# Side-chain substitutions in a minibinder against a Bacteroidota ABM domain-containing protein

The target was an ABM domain-containing protein from Bacteroidota.

Target sequence: MSNIQVTAKFKIHPGKEEAFKELAQACMASVKEKDTGTLQYDWYFSQDGSECRVRETYTNSNAVLAHVTNLGPLFGQVLELSEFTPEIYGDASDALVGVVEAFSPEVFAQYQGL

Starting binder sequence: QTLLEKLETLEASLERIAEEGTDPEQLKATFIFIAVFLAIFAAKAGQGDLYSKFVKLYNKMKSNDDDDDFDDFYEKFDELKELLKEFIKKERER

Predicted structure:
């Protein structure tokens, strides 16, 4: 099965940028401690710090689900400070697509790659 | 998309995934995932009692992650379904 890539897009609520960065550190620590199927988890901020993109690579769809369950309430804290929109790339399972539908995801199947 | 629409989407997805003969480990991961989203939605909606119940259920499911006894897990799944129905009802009455 091919890898799944996710870009998590966050628009950070005004005045919440420093709190959001503290939560980002906690999320990275959680991945390091708990995730086994997360191959990439890189955090990027816009020049003015108002937006964040997380570039994520997972071994499969189940690893995406496991990542969110490992974050647990921490993911909820991130979403209190921001507006979240996921982009999902790859052959995402029906289960993964079904559960993220509530966030109006953009889902793209792979055409070709190197 | 309104909160009610999101909750109804999750309910439909939960039922479809349970019916399709999904691999038991993937099914377990999916239910735990849904509990996280429901806790988030309850917090955003100001539903403190539901939030506490979803978090408690998440913790119970997560602590049993290494347990091969899926009968106990299905009891928690039924609880998740009932809490989701309660949440939908409260949101419709808003």
């Amino acid at each position: 099965m091919s890898n799944i890539q996710v870009t998590a897009k966050f628009k950070i609520h005004p005045g919440k940028e420093e709190a959001f960065k503290e939560l980002a550190q906690a999320c990275m620590a959680s991945v390091k401690e708990k995730d086994t199927g997360t191959l990439q988890y890189d955090w990027y901020f816009s020049q003015d710090g108002s937006e964040c993109r997380v570039r994520e690579t997972y071994t499969n769809s189940n690893a995406v689900l496991a990542h969110v369950t490992n974050l647990g309430p921490l993911f909820g804290q991130v979403l209190e400070l921001s507006e979240f929109t996921p982009e999902i790339y790859g052959d995402a399972s029906d289960a993964l697509v079904g559960v993220v539908e509530a966030f109006s995801p953009e889902v793209f199947a792979q055409y070709q790659g190197l | 998309q309104t909160l009610l629409e999101k909750l109804e989407t999750l309910e439909a997805s939960l039922e479809r995934i349970a019916e399709e003969g999904t691999d038991p480990e993937q099914l377990k991961a999916t239910f735990i995932f849904i509990a996280v989203f429901l806790a988030i939605f309850a917090a955003k909606a100001g539903q403190g009692d539901l939030y506490s119940k979803f978090v408690k259920l998440y913790n119970k499911m997560k602590s049993n992650d290494d347990d091969d006894d899926f009968d106990d897990f299905y009891e928690k799944f039924d609880e998740l379904k009932e809490l989701l129905k309660e949440f939908i009802k409260k949101e419709r009455e808003r």

All structures were generated computationally, and every effect on binding was predicted from them rather than measured.

## Helix 2 and its neighbours on helix 1

When the binder underwent Arg16→Val + Ile32→Leu, its complex was predicted to form less readily. Arg16, on helix 1, had only grazed target Asp94 and Gly98, while Ile32, on helix 2, had rested against target Thr69. The variant could not be placed reliably on the target, so its contacts offered no explanation, and both substitutions were discarded.

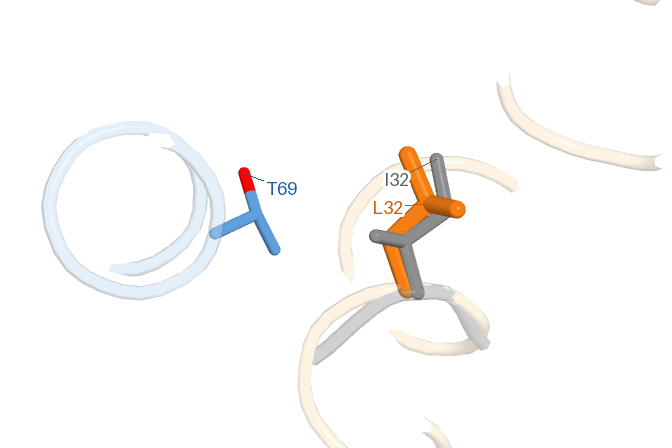
Ile32→Leu beside target Thr69, with the old side chain in gray, the new one in orange and the target in blue. In every panel, a dashed line is a polar contact in that particular model; the text follows the consensus of the predictions, so the two can differ.

Our model estimated that Thr30→Met left binding essentially unchanged. On helix 2, the longer methionine lay against target Ala95 and Val99, which threonine had scarcely reached. However, binder Ser13 and Ile17 lost their packing against target Gly98 and Ala95, respectively. Gain and loss may have cancelled, and Thr30 was retained.

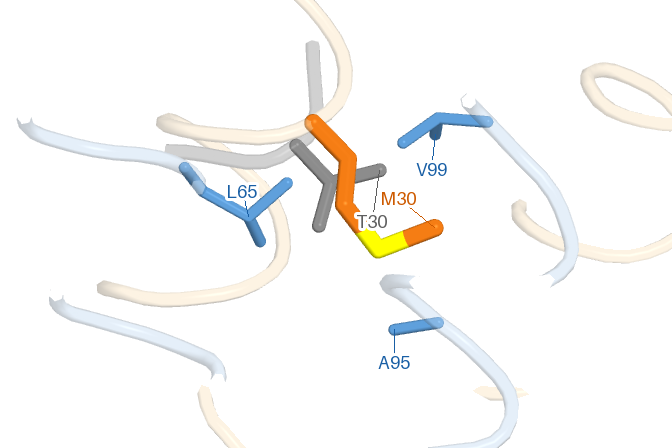
Thr30→Met with target Leu65, Ala95 and Val99.

Gln26→Glu was flagged as probably binding more tightly than the parent sequence, the best design up to that point. This helix 2 residue kept its hydrogen bond to target Ser93 and its contact with Ala95, and now also reached target Asn62. Binder Ala29 gained packing against target Leu65, while binder Phe33 lost target Val100. A carboxylate may have accepted the serine's hydrogen bond better than the similarly sized amide. Glu26 was carried forward.

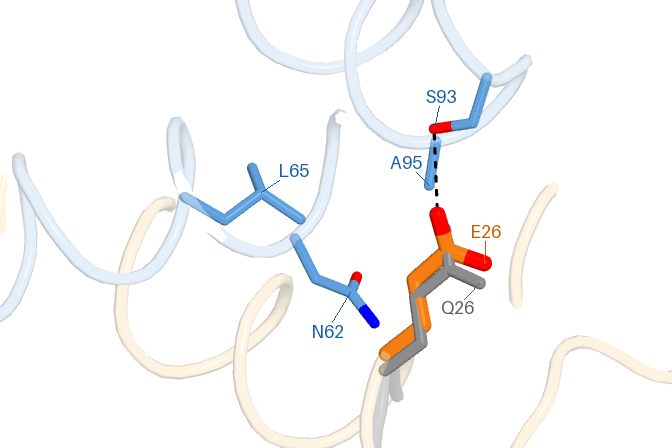
Gln26→Glu with target Asn62, Leu65, Ser93 and Ala95.

Relative to the parent sequence, Phe37→Leu made the predicted interaction stronger. The phenylalanine, further along helix 2, had lain against target Phe75 and Phe103, whereas leucine kept only Phe103. Binder Glu26 also shifted its packing from target Asn62 to Leu65. Leucine may have fitted more easily beside the target's rings while remaining hydrophobic, although the contacts alone did not explain the gain. It entered the parent sequence.

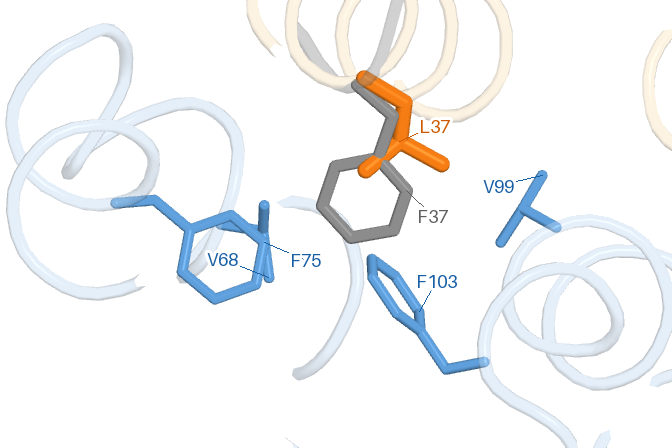
Phe37→Leu with target Val68, Phe75, Val99 and Phe103.

With Glu26→Ala + Ile34→Gln, the complex was expected to form far less readily, and the variant was set aside. Alanine lost the hydrogen bond to target Ser93 and the contact with Ala95, and merely brushed Asn62 and Leu65. Gln34, on helix 2, still met target Val99, but presented a polar amide to a hydrocarbon side chain. Either change could have been costly.

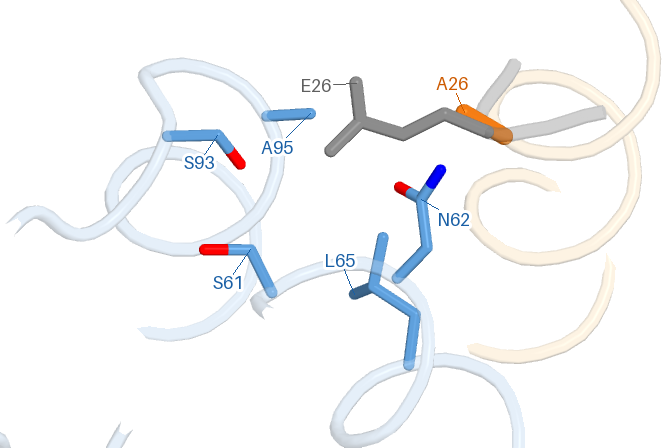
Glu26→Ala, from the paired variant, with target Ser61, Asn62, Leu65, Ser93 and Ala95.

The model estimated that Glu26→Ala alone diminished binding, so glutamate stayed. A methyl group could neither bond to target Ser93 nor maintain the packing against Leu65 and Ala95, which plausibly accounted for the loss. The penalty was smaller than that of the preceding pair, suggesting that Ile34→Gln had done additional harm.

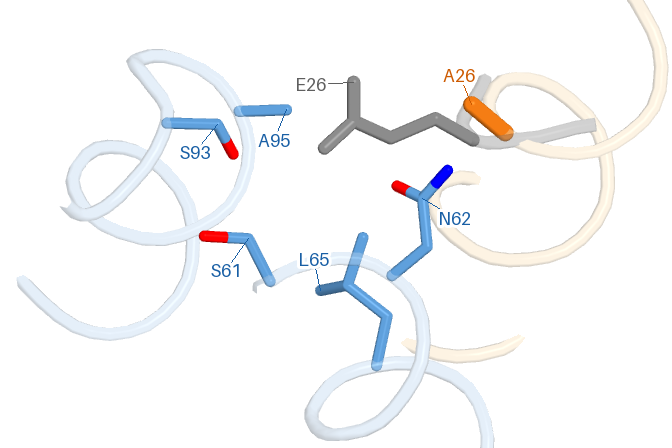
Glu26→Ala alone, with target Ser61, Asn62, Leu65, Ser93 and Ala95.

## The surface around target Leu65, Val99 and Glu101

Thr9→Ile + Phe33→Asn emerged from the prediction as probably tighter than the parent sequence. On helix 1, Ile9 lay against target Glu101 as threonine had. On helix 2, Asn33 preserved the ring's contacts with target Leu65, Val68 and Val99, and added hydrogen bonds to the Leu65 backbone and to Thr69. Among the surrounding changes, binder Arg16 formed a salt bridge with target Glu101, Thr30 replaced Ile34 in packing against target Val99, and binder Lys62 lost its hydrogen bond to target Asn70. The new polar contacts may have helped, but neither substitution was tested alone. Both were kept.

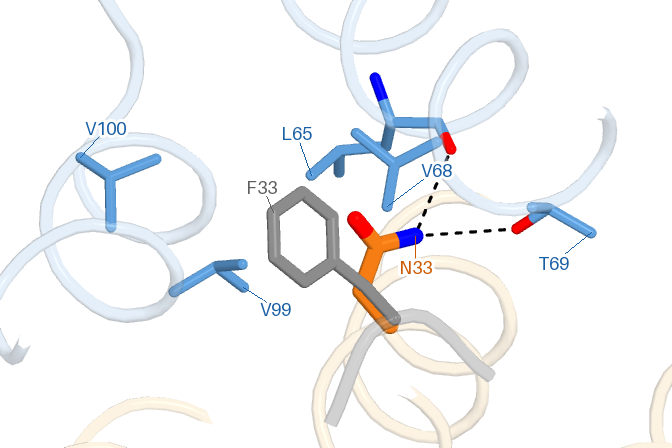
Phe33→Asn with target Leu65, Val68, Thr69, Val99 and Val100.

Compared with this new parent sequence, Ile9→Ala + Ile34→Leu made the modelled interaction far weaker. Ile9 had contacted target Glu101, and Ile34 had only lightly touched target Val99. No dependable arrangement was found for the variant, and it was dropped. Lost bulk at position 9 or altered branching at position 34 could have been responsible.

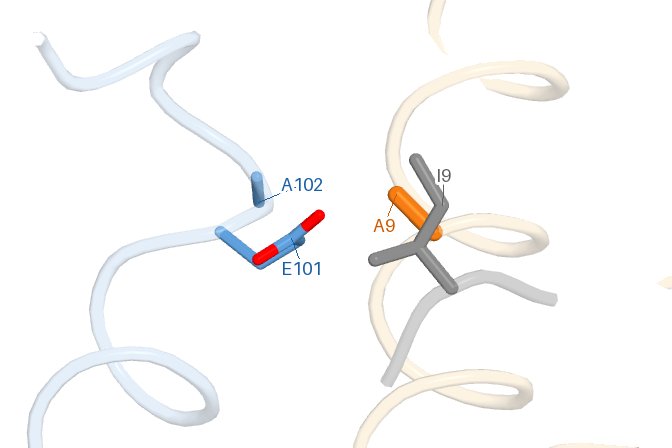
Ile9→Ala with target Glu101 and Ala102.

When the binder carried Leu10→Gln + Leu37→Ala, the complex was predicted to form much less readily. Leu10, on helix 1, had rested on target Ala102, and Leu37 had by then settled against target Phe75, Val99 and Phe103. Making one leucine polar and truncating the other probably removed hydrophobic packing from both helices, although the variant's placement was too uncertain to show this. Both leucines were retained.

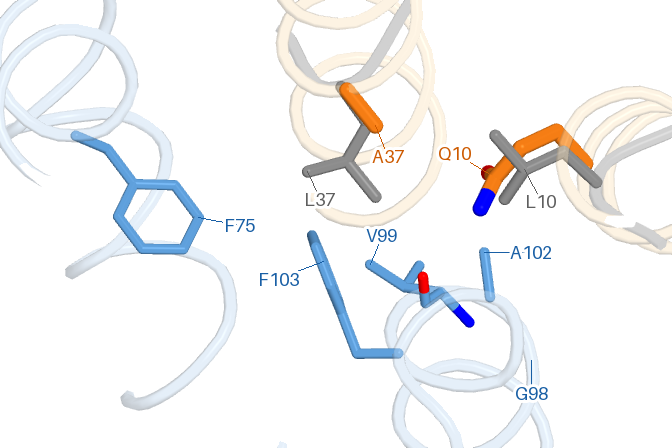
Leu37→Ala + Leu10→Gln, with the variant laid onto the earlier design's pose, beside target Phe75, Gly98, Val99, Ala102 and Phe103.

Our model estimated that Glu20→Ala + Asn33→Gln sharply diminished binding, and neither was adopted. Removing Glu20 from helix 1 might have been expected to relieve repulsion from nearby target Asp94. Against this, glutamine's extra methylene may have displaced the amide that had bonded to target Leu65 and Thr69. That reading remained tentative, because the substitutions came together and yielded no trustworthy structure.

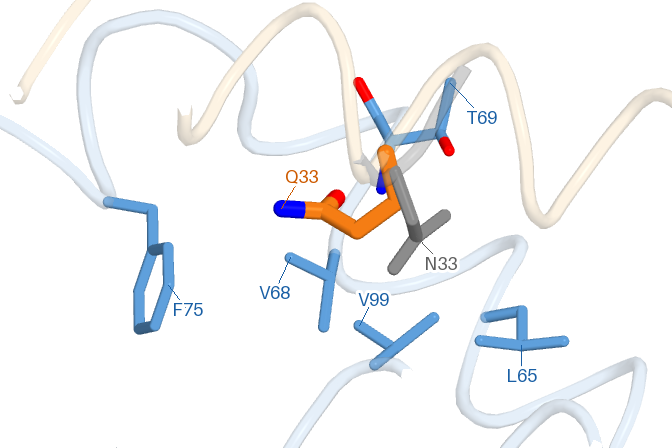
Asn33→Gln with target Leu65, Val68, Thr69, Phe75 and Val99.

## The binder's loops and the face of helices 1 and 2

Asp65→Pro was flagged as a probable gain in affinity over the parent sequence and was carried forward. Neither residue at this binder loop position made a lasting contact with the target. Elsewhere, binder Lys6 gained a hydrogen bond to the backbone of target Ala102, while Phe41 lost its packing against target Ala102 and Phe103, and Lys44 lost target Leu79. Proline may have stiffened the loop, but the contacts gave no clear account of the improvement.

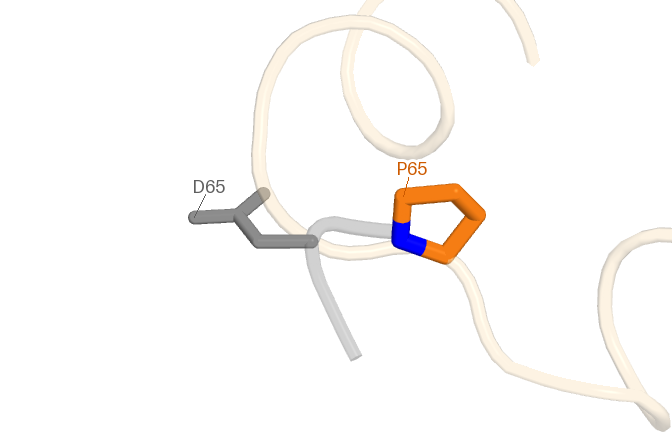
Asp65→Pro, with the old binder laid onto the new pose and no target residue near enough to draw.

Relative to the parent sequence, Ser13→Glu + Asn33→Ala + Val36→Thr + Gln47→Glu strengthened the predicted interaction, and all four were kept. On helix 1, Glu13 stayed against target Gly98 but lacked serine's hydrogen bonds to Gly98 and Glu101. On helix 2, Ala33 retained only packing against target Leu65, and Thr36 met target Thr69 where valine had met Gly72. Loop residue 47 had no persistent partner before or after.

Beyond these sites, binder Gln1 gained hydrogen bonds to target Ser104 and the Glu101 backbone, and Leu10 reached target Val99. Binder Arg16 lost its salt bridge, and Ile17 and Leu37 lost packing against target Ala95 and Val99, respectively. No single substitution could be credited, but the hydrogen bonds of Asn33 were evidently dispensable in this combination.

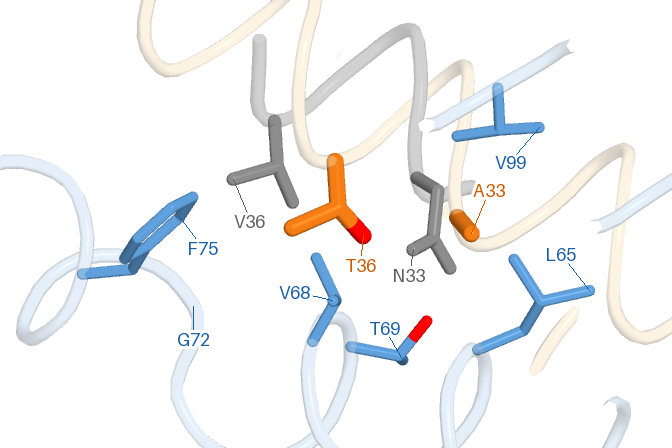
Asn33→Ala + Val36→Thr with target Leu65, Val68, Thr69, Gly72, Phe75 and Val99.

After Arg16→Ala + Ile17→Pro + Ile34→Gln + Phe41→Tyr, the complex was expected to form far less readily. In the parent sequence, Arg16 had contacted target Asp94, Ile17 had skimmed Ala95, and Ile34 and Phe41 had lain against target Val99 and Phe103. The variant had no well-defined binding mode and was rejected. Proline could have disrupted helix 1, while the glutamine amide and tyrosine hydroxyl brought polarity to hydrophobic contacts on helix 2.

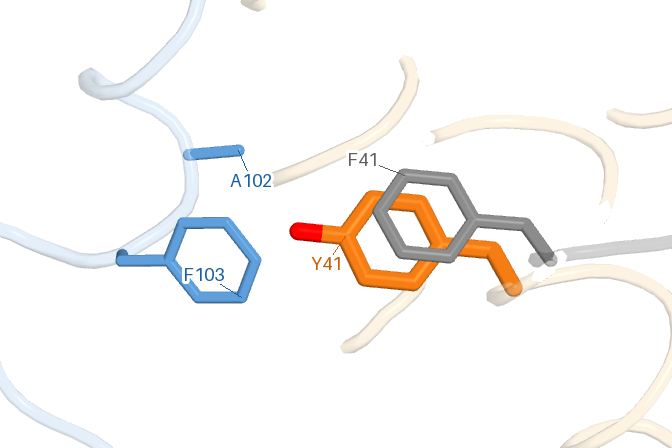
Phe41→Tyr with target Ala102 and Phe103.

## Helix 3 and the periphery

The model estimated that Thr22→Lys + Val55→Thr did not appreciably change binding. Position 22 lay in a loop and position 55 in helix 3, and neither engaged the target consistently before or after substitution. This probably explained why the added charge and polarity were tolerated. The parent sequence stood.

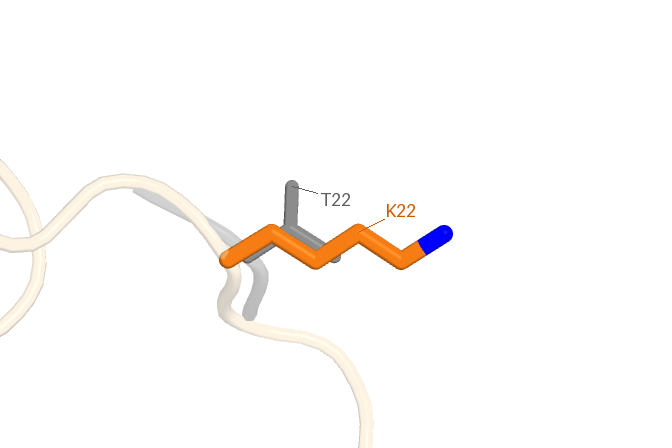
Thr22→Lys, with no target residue near enough to draw.

Lys62→Glu was predicted to be practically indistinguishable from the parent sequence and was not adopted. The lysine, on helix 3, had leaned against target Thr69, which glutamate hardly reached. Since both the charge reversal and the reduced packing were tolerated, this contact appeared to contribute little.

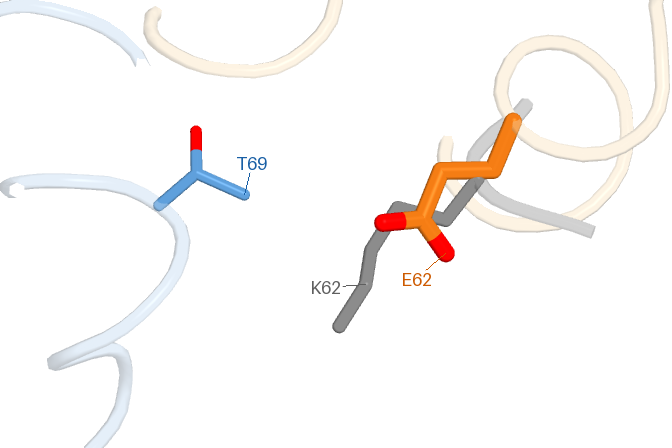
Lys62→Glu with target Thr69.

Relative to the parent sequence, Lys60→Asp made the computed interaction neither stronger nor weaker. This helix 3 position had no stable target contact with either side chain. Binder Thr30 and Ile40 gained packing against target Ala95 and Gly72, respectively, without evident benefit, and Lys60 remained.

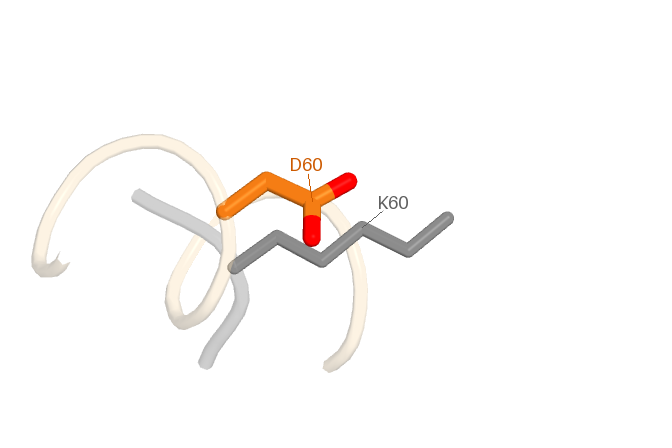
Lys60→Asp, with no target residue close enough to be shown.

## Helix 2 from target Asn62 to Phe75

When the binder underwent Glu26→Phe + Leu37→Pro, its complex was predicted to form far less readily. Glu26 had rested against target Ala95, and Leu37 against target Val68, Phe75 and Phe103. The variant could not be positioned with confidence and was discarded. Proline, which lacks a backbone amide hydrogen, may have distorted helix 2, and a bulky ring may have been ill suited to the partly polar surroundings of position 26.

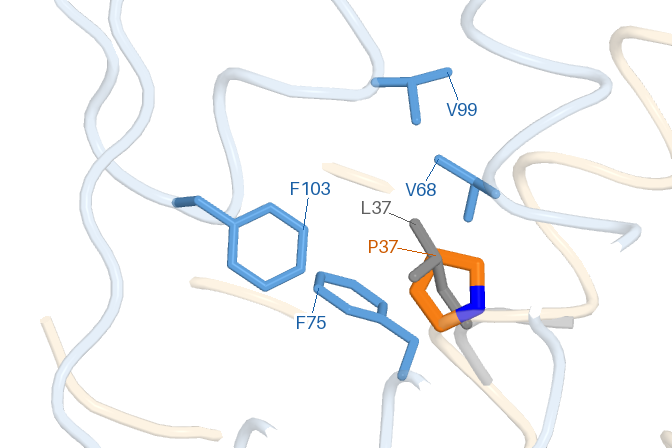
Leu37→Pro, with the variant laid onto the earlier design's pose, beside target Val68, Phe75, Val99 and Phe103.

Our model estimated that Gln1→Gly + Glu25→Lys + Ile34→His + Ile40→Ser greatly diminished binding. The N-terminal Gln1 had hydrogen-bonded to target Glu101 and Ser104. On helix 2, Glu25 had grazed target Asn62, Ile34 had met target Val99, and Ile40 had covered target Phe75 and Gly76. Loss of the terminal hydrogen bonds or of either isoleucine's nonpolar surface was a plausible cause, but no reliable complex was obtained and the effects could not be separated. None of the substitutions was kept.

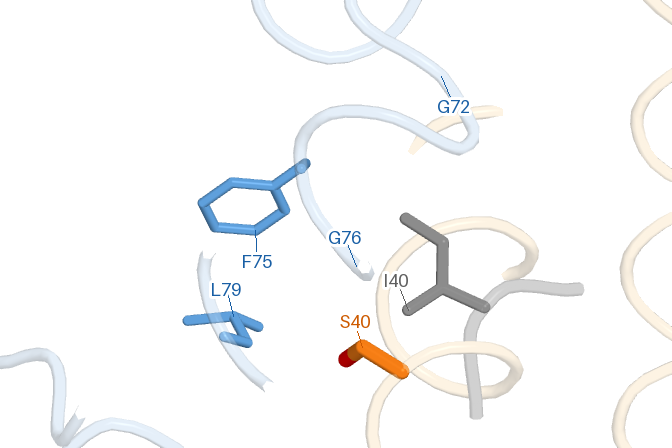
Ile40→Ser with target Gly72, Phe75, Gly76 and Leu79.

## The interface as a whole

The best design differed from the start by Thr9→Ile + Ser13→Glu + Gln26→Glu + Phe33→Ala + Val36→Thr + Phe37→Leu + Gln47→Glu + Asp65→Pro. It was predicted to bind far better than the starting binder, and its interface was modelled with confidence.

Final binder sequence: QTLLEKLEILEAELERIAEEGTDPEELKATFIAIATLLAIFAAKAGEGDLYSKFVKLYNKMKSNPDDDDFDDFYEKFDELKELLKEFIKKERER

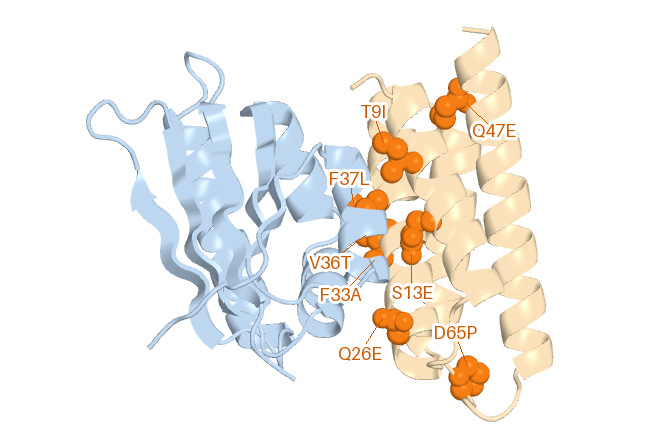
The final complex, with the target in pale blue, the binder in pale orange and side chains that differ from the start as orange spheres.

The predictions favored a largely aliphatic face on helices 1 and 2. Binder Leu37 and Ile40, together with Phe41, covered the target patch formed by Val68, Phe75, Gly76 and Phe103, while binder Ile9, Leu10 and Ile34 lined target Val99, Glu101 and Ala102. Leucine was preferred to phenylalanine at position 37. Every variant that replaced Ile34 fared far worse, although each also carried other substitutions.

At binder position 26, near target Ser93 and Ala95, the predictions favored glutamate over glutamine or alanine, even though its hydrogen bond to Ser93 was absent from the final model. Position 33, facing target Leu65, did not need an aromatic ring: asparagine and alanine each appeared in improved combinations, whereas glutamine appeared in a much poorer one. Proline was favored at binder loop position 65, and the changes tried at positions 22, 55, 60 and 62 made little difference.

The features to avoid were inferred mostly from combined substitutions and were therefore less certain. The predictions argued against proline within the contacting helices, against truncating Glu26, and against small or polar replacements for the leucines and isoleucines facing the target's hydrophobic surface.